# Changes to an antibody Fv against Burkholderia UDP-glucose 4-epimerase

The target is a sequence from Burkholderia UDP-glucose 4-epimerase, possibly a single domain of the protein. The site combines a helical face, rich in hydrophobic side chains but also carrying charges, with neighboring strands and loops. All structures and binding effects here are computed, and none has been tested experimentally.

Target: MTISGELNEADWTVAIETVGVATGGYRCRVHVTVRSPDCRCEHVFPHHRVFATEREAALEGLRSGMTWVEMKKSDTFTY

Starting Fv: VH: QVQLVESGGGVVQPGGSLRLSCAASGFTFSNNDMHWVRQVPGKGLEWVAIIFSYYSFAYYADSVQGRFTISRDNSKKTLFLRMNSLRAEDTAVYYCAKDGDDTPDFDYWGQGTLVTVSS VL: DIQMTQSPSTLSASVGDRVTITCRASQGISDYLAWYQQKPGKAPKLLIYKASTLQSGVPSRFSGSGSGTEFTLTITSLQPEDFATYYCQQDKSTPTFGQGTKVEIK

HC and LC mark the binder's heavy and light chains, each numbered sequentially. Residues without a chain label belong to the target. The starting Fv is the current lead at the outset.

## 1. HC Y55V / LC Y32W

Predicted binding, given HC Y55V / LC Y32W, drops sharply. In the current lead, HC Y55 in CDR-H2 rests against L7 and M66, and LC Y32 in CDR-L1 lies over A52 and T53. The mutant cannot be placed reliably on the target. Valine may be too short for its patch, or tryptophan too bulky, but the effects cannot be separated.

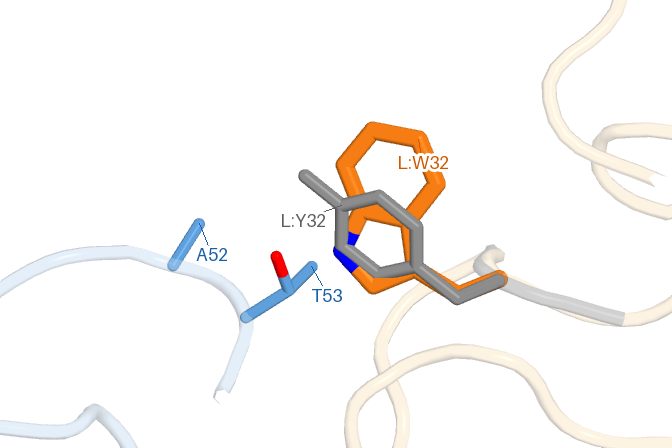
LC Y32W near A52 and T53, overlaid on the earlier pose, with the old side chain gray, the new one orange and target residues blue. Throughout, dashed lines are the polar contacts of just the one model drawn; the text goes by what most predictions agree on, which may be fewer bonds.

## 2. HC N32Y/Y54M

HC N32Y/Y54M yields a binder predicted to grip the target more firmly than the current lead. HC position 32, in CDR-H1, makes no consistent contact as either residue. In CDR-H2, HC Y54 covers L59, L62 and R63, whereas methionine keeps only L59, and neighboring HC Y55 picks up L62. These contacts do not readily explain the gain. Both changes carry forward.

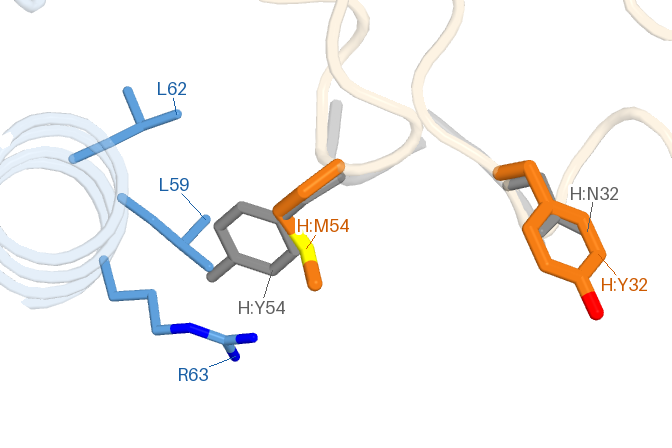
HC Y54M and HC N32Y, shown with L59, L62 and R63.

## 3. HC D99E

Under HC D99E, the modeled interface becomes much weaker. This CDR-H3 residue forms a salt bridge with R55 as either aspartate or glutamate. Since the charge is unchanged, the extra methylene may strain the fit around the arginine. HC D99 stays.

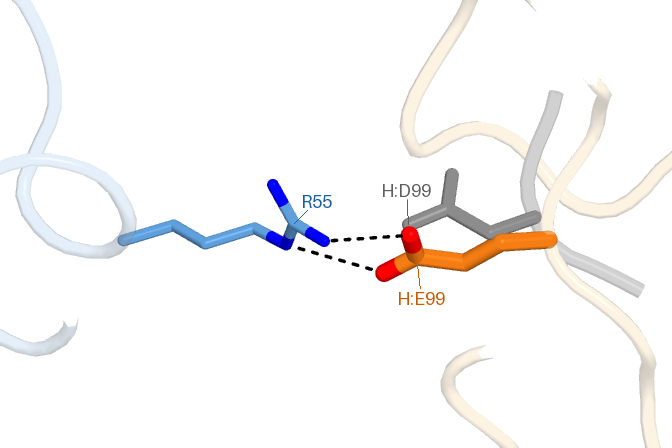
HC D99E beside R55.

## 4. LC S93P

When it comes to LC S93P, predicted binding gets far worse. LC S93 in CDR-L3 only grazes Y26 and E54, yet the proline mutant has no dependable bound arrangement. Its neighbor LC K92 hydrogen-bonds to the backbone of G24, A52 and E54. Proline restricts the backbone and removes an amide hydrogen, so it may distort the loop that presents those bonds.

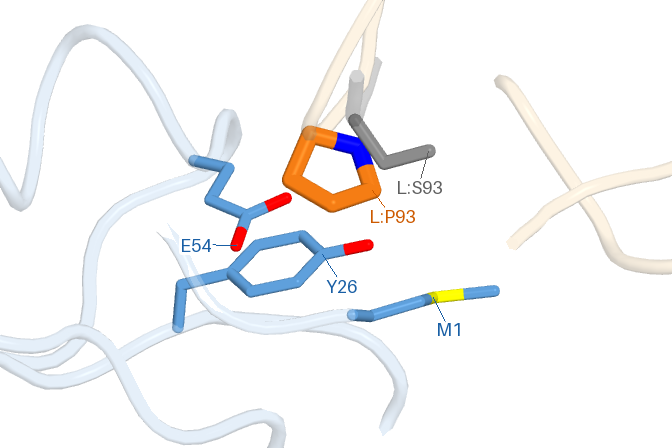
LC S93P overlaid on the earlier pose, near M1, Y26 and E54.

## 5. HC I50T/P104S

For the HC I50T/P104S mutant, the computed strength of binding grows. HC I50 in CDR-H2 leans on R55, and HC P104 in CDR-H3 brushes it. Neither replacement keeps a steady target contact, while HC M54 gains R63. Smaller, polar neighbors may better accommodate the charged arginine, though neither change is tested alone. This mutant becomes the current lead.

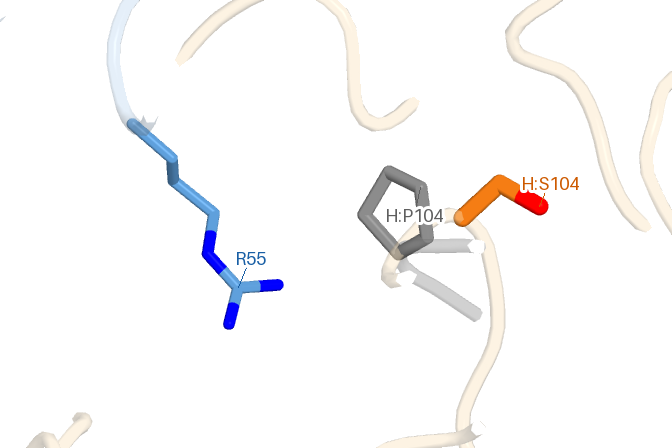
HC P104S near R55.

## 6. HC Y59D

Given HC Y59D, predicted binding drops steeply. The CDR-H2 tyrosine sits against I3, and with aspartate the model settles on no convincing complex. A short, charged side chain is probably a poor substitute for a ring covering an isoleucine.

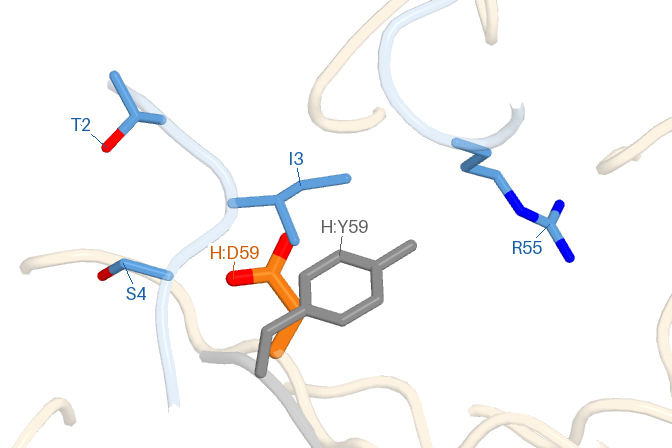
HC Y59D overlaid on the earlier pose, with T2, I3, S4 and R55.

## 7. HC F57V

HC F57V yields a binder expected to hold the target much less firmly. HC F57 in CDR-H2 spans G5, E6, L7, I16 and L62, bridging strands and helix. Valine loses E6 and I16. New contacts from HC Y55 to R63 and from HC Y59 to R55 do not compensate. Hydrophobicity alone seems insufficient without the ring's size and shape.

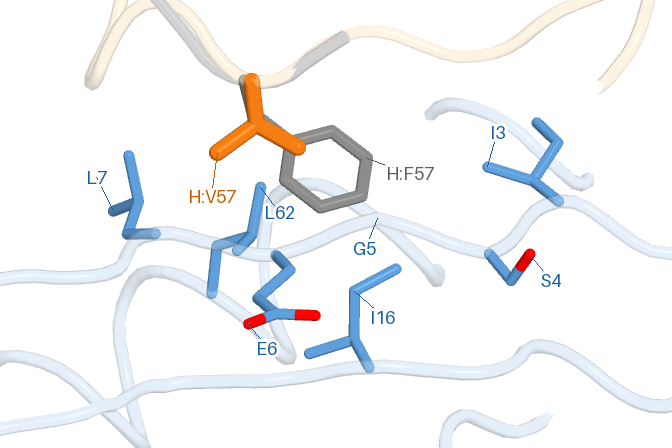
HC F57V among G5, E6, L7, I16 and L62.

## 8. HC D33E / LC T94N

Under HC D33E / LC T94N, the predicted interface becomes weaker. HC position 33 in CDR-H1 keeps its salt bridge with R55. LC T94 in CDR-L3 contacts M1 and I3 and makes a backbone hydrogen bond to E54, but asparagine only skims M1 and E54, while LC S93 moves against E54. Either the lost contacts or the longer acid could be responsible.

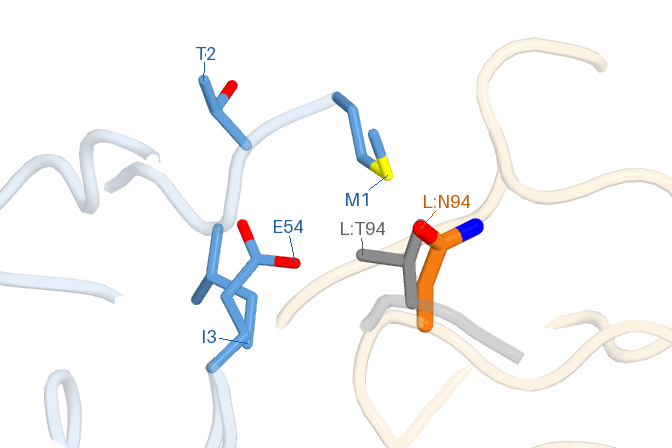
LC T94N with M1, T2, I3 and E54.

## 9. HC M54Y

With HC M54Y, modeled binding gets better. Methionine touches L59 and R63, and the restored tyrosine adds L62 and M66. The broad ring appears to cover this helical face more fully. This suggests that the gain in mutant 2 came from HC N32Y, although the background has since changed. The mutant becomes the current lead.

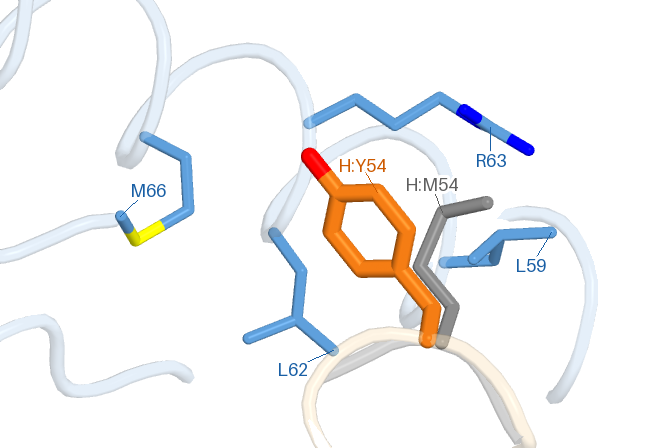
HC M54Y against L59, L62, R63 and M66.

## 10. LC T94E

For the LC T94E mutant, predicted binding strength shrinks. In the current lead, threonine contacts M1 and I3. Glutamate keeps M1 and makes a backbone hydrogen bond to E54, but loses I3. Elsewhere, HC F52 loses L62 and HC F57 loses E6. A negative charge may sit poorly beside hydrophobic residues and the acidic E54.

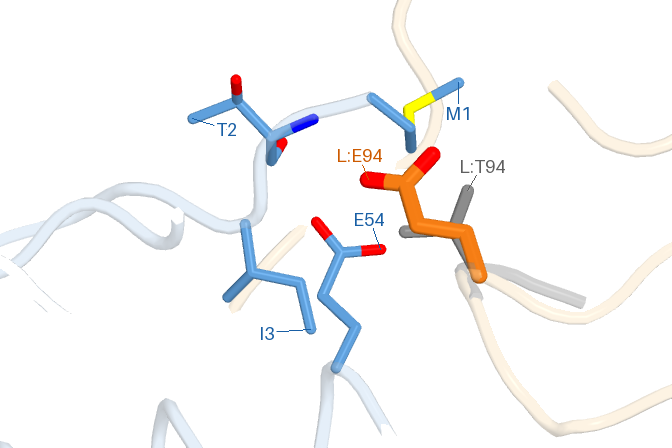
LC T94E near M1, T2, I3 and E54.

## 11. HC Y54N/Y55I

Computed binding, given HC Y54N/Y55I, falls a long way. Asparagine gives up the tyrosine's coverage of the helix, leaving a faint touch on R63. HC I55 keeps L7 and M66 and adds L59 and L62. HC Y59 gains R55, while HC F52 loses A58. Losing the HC Y54 ring is a plausible cause, but the isoleucine may also contribute.

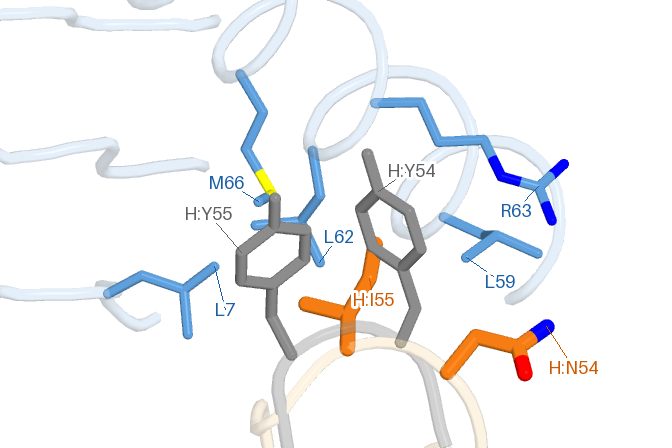
HC Y55I and HC Y54N with L7, L59, L62, R63 and M66.

## 12. HC Y54D/Y59N

HC Y54D/Y59N yields a binder predicted to grip far less firmly. The tyrosines cover the helical face and I3, respectively, and without them no trustworthy placement emerges. Both changes put short, polar side chains against largely hydrophobic surfaces, consistent with mutants 6 and 11.

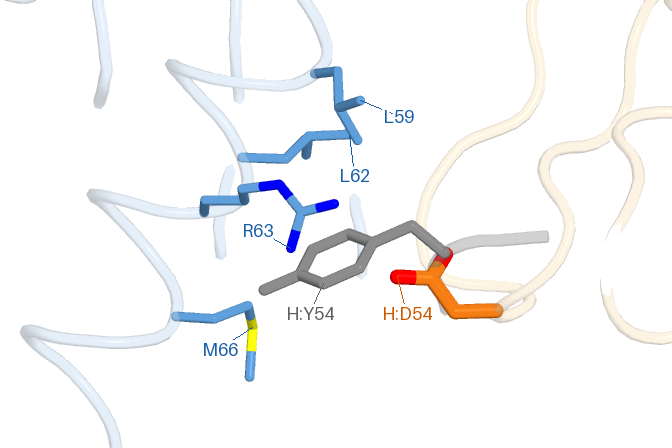
HC Y54D overlaid on the earlier pose, facing L59, L62, R63 and M66.

## 13. HC F57Y/S104N

Under HC F57Y/S104N, the interface is expected to become much weaker. HC Y57 retains the phenylalanine's contacts and adds a hydrogen bond to the G5 backbone. HC N104 presses against R55 and hydrogen-bonds to it, where serine is only marginally in contact. The added contacts do not explain the loss. Burying polar groups or crowding R55 may cost more than the bonds return.

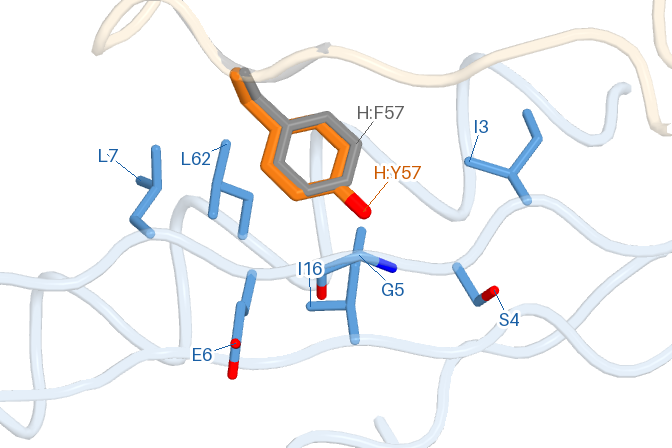
HC F57Y among G5, E6, L7, I16 and L62.

## 14. LC D91E/T94M

When it comes to LC D91E/T94M, predicted binding stays about where it was. LC position 91 in CDR-L3 just reaches T53 with either acid. LC M94 keeps M1 and I3, adding T2 and a backbone hydrogen bond to E54. Methionine seems compatible with this patch, unless the changes offset each other. The current lead is retained.

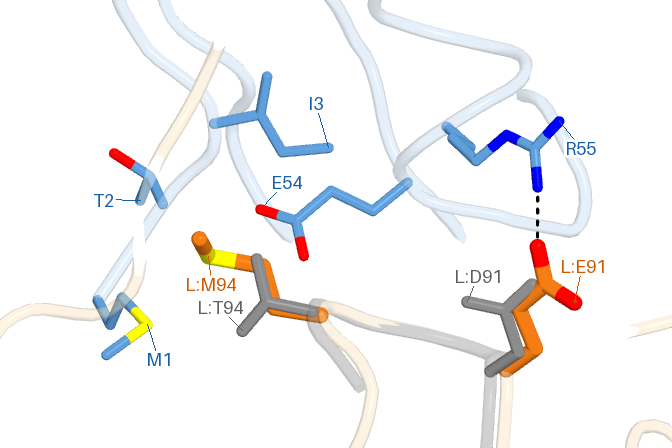
LC T94M and LC D91E with M1, T2, I3, E54 and R55.

## 15. HC F57I / LC Y32L

For the HC F57I / LC Y32L mutant, modeled binding strength shrinks greatly. HC I57 reaches the same residues as phenylalanine, while LC L32 keeps T53 but loses A52. HC F52 loses L62, LC T94 loses I3, and HC Y59 gains R55. Branched side chains may fit less closely than flat rings, though neither change can be singled out.

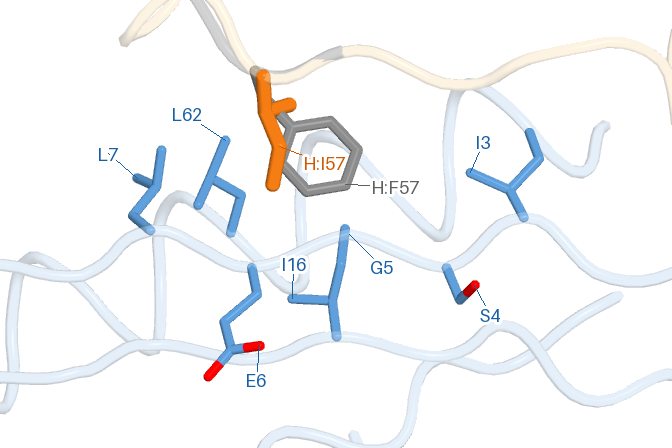
HC F57I among G5, E6, L7, I16 and L62.

## What this target wants from a binder

The best design is mutant 9, which differs from the start by HC N32Y/I50T/P104S. Its modeled interface is confident, and its predicted binding is far better than the starting Fv's. None of these changes makes a substantial target contact, so their benefit is probably indirect.

Final Fv: VH: QVQLVESGGGVVQPGGSLRLSCAASGFTFSNYDMHWVRQVPGKGLEWVATIFSYYSFAYYADSVQGRFTISRDNSKKTLFLRMNSLRAEDTAVYYCAKDGDDTSDFDYWGQGTLVTVSS VL: DIQMTQSPSTLSASVGDRVTITCRASQGISDYLAWYQQKPGKAPKLLIYKASTLQSGVPSRFSGSGSGTEFTLTITSLQPEDFATYYCQQDKSTPTFGQGTKVEIK

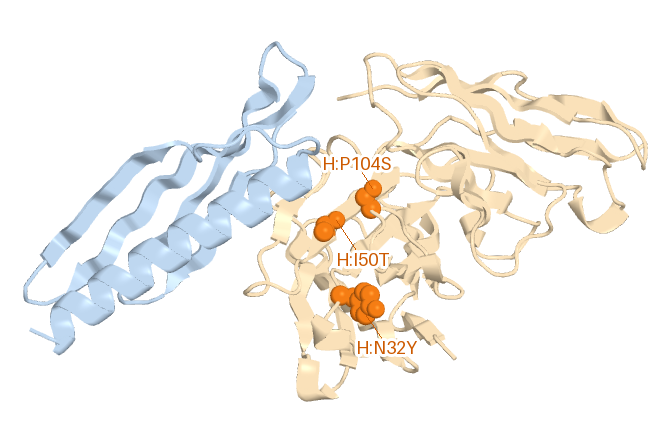
The final complex, with the target pale blue, the binder pale orange and side chains that differ from the start as orange spheres.

The predictions favor an aromatic CDR-H2. HC F52 and HC Y54 cover the helix around L59 and L62, HC Y55 meets L7 and M66, HC F57 bridges strands and helix, and HC Y59 covers I3. Single changes support the rings at HC 54, 57 and 59 most directly.

At R55, the favored arrangement is salt bridges from HC D33 and HC D99, with small, polar neighbors at HC 50 and 104. On the light chain, it is LC Y32 over A52 and T53, LC K92 bonding to the target backbone, and threonine, or perhaps methionine, at LC 94 against M1 and I3.

The predictions argue against shrinking the CDR-H2 rings or replacing them with short polar residues, lengthening HC D99, and placing proline at LC 93 or glutamate at LC 94. Extra hydrogen bonds alone do not ensure better predicted binding.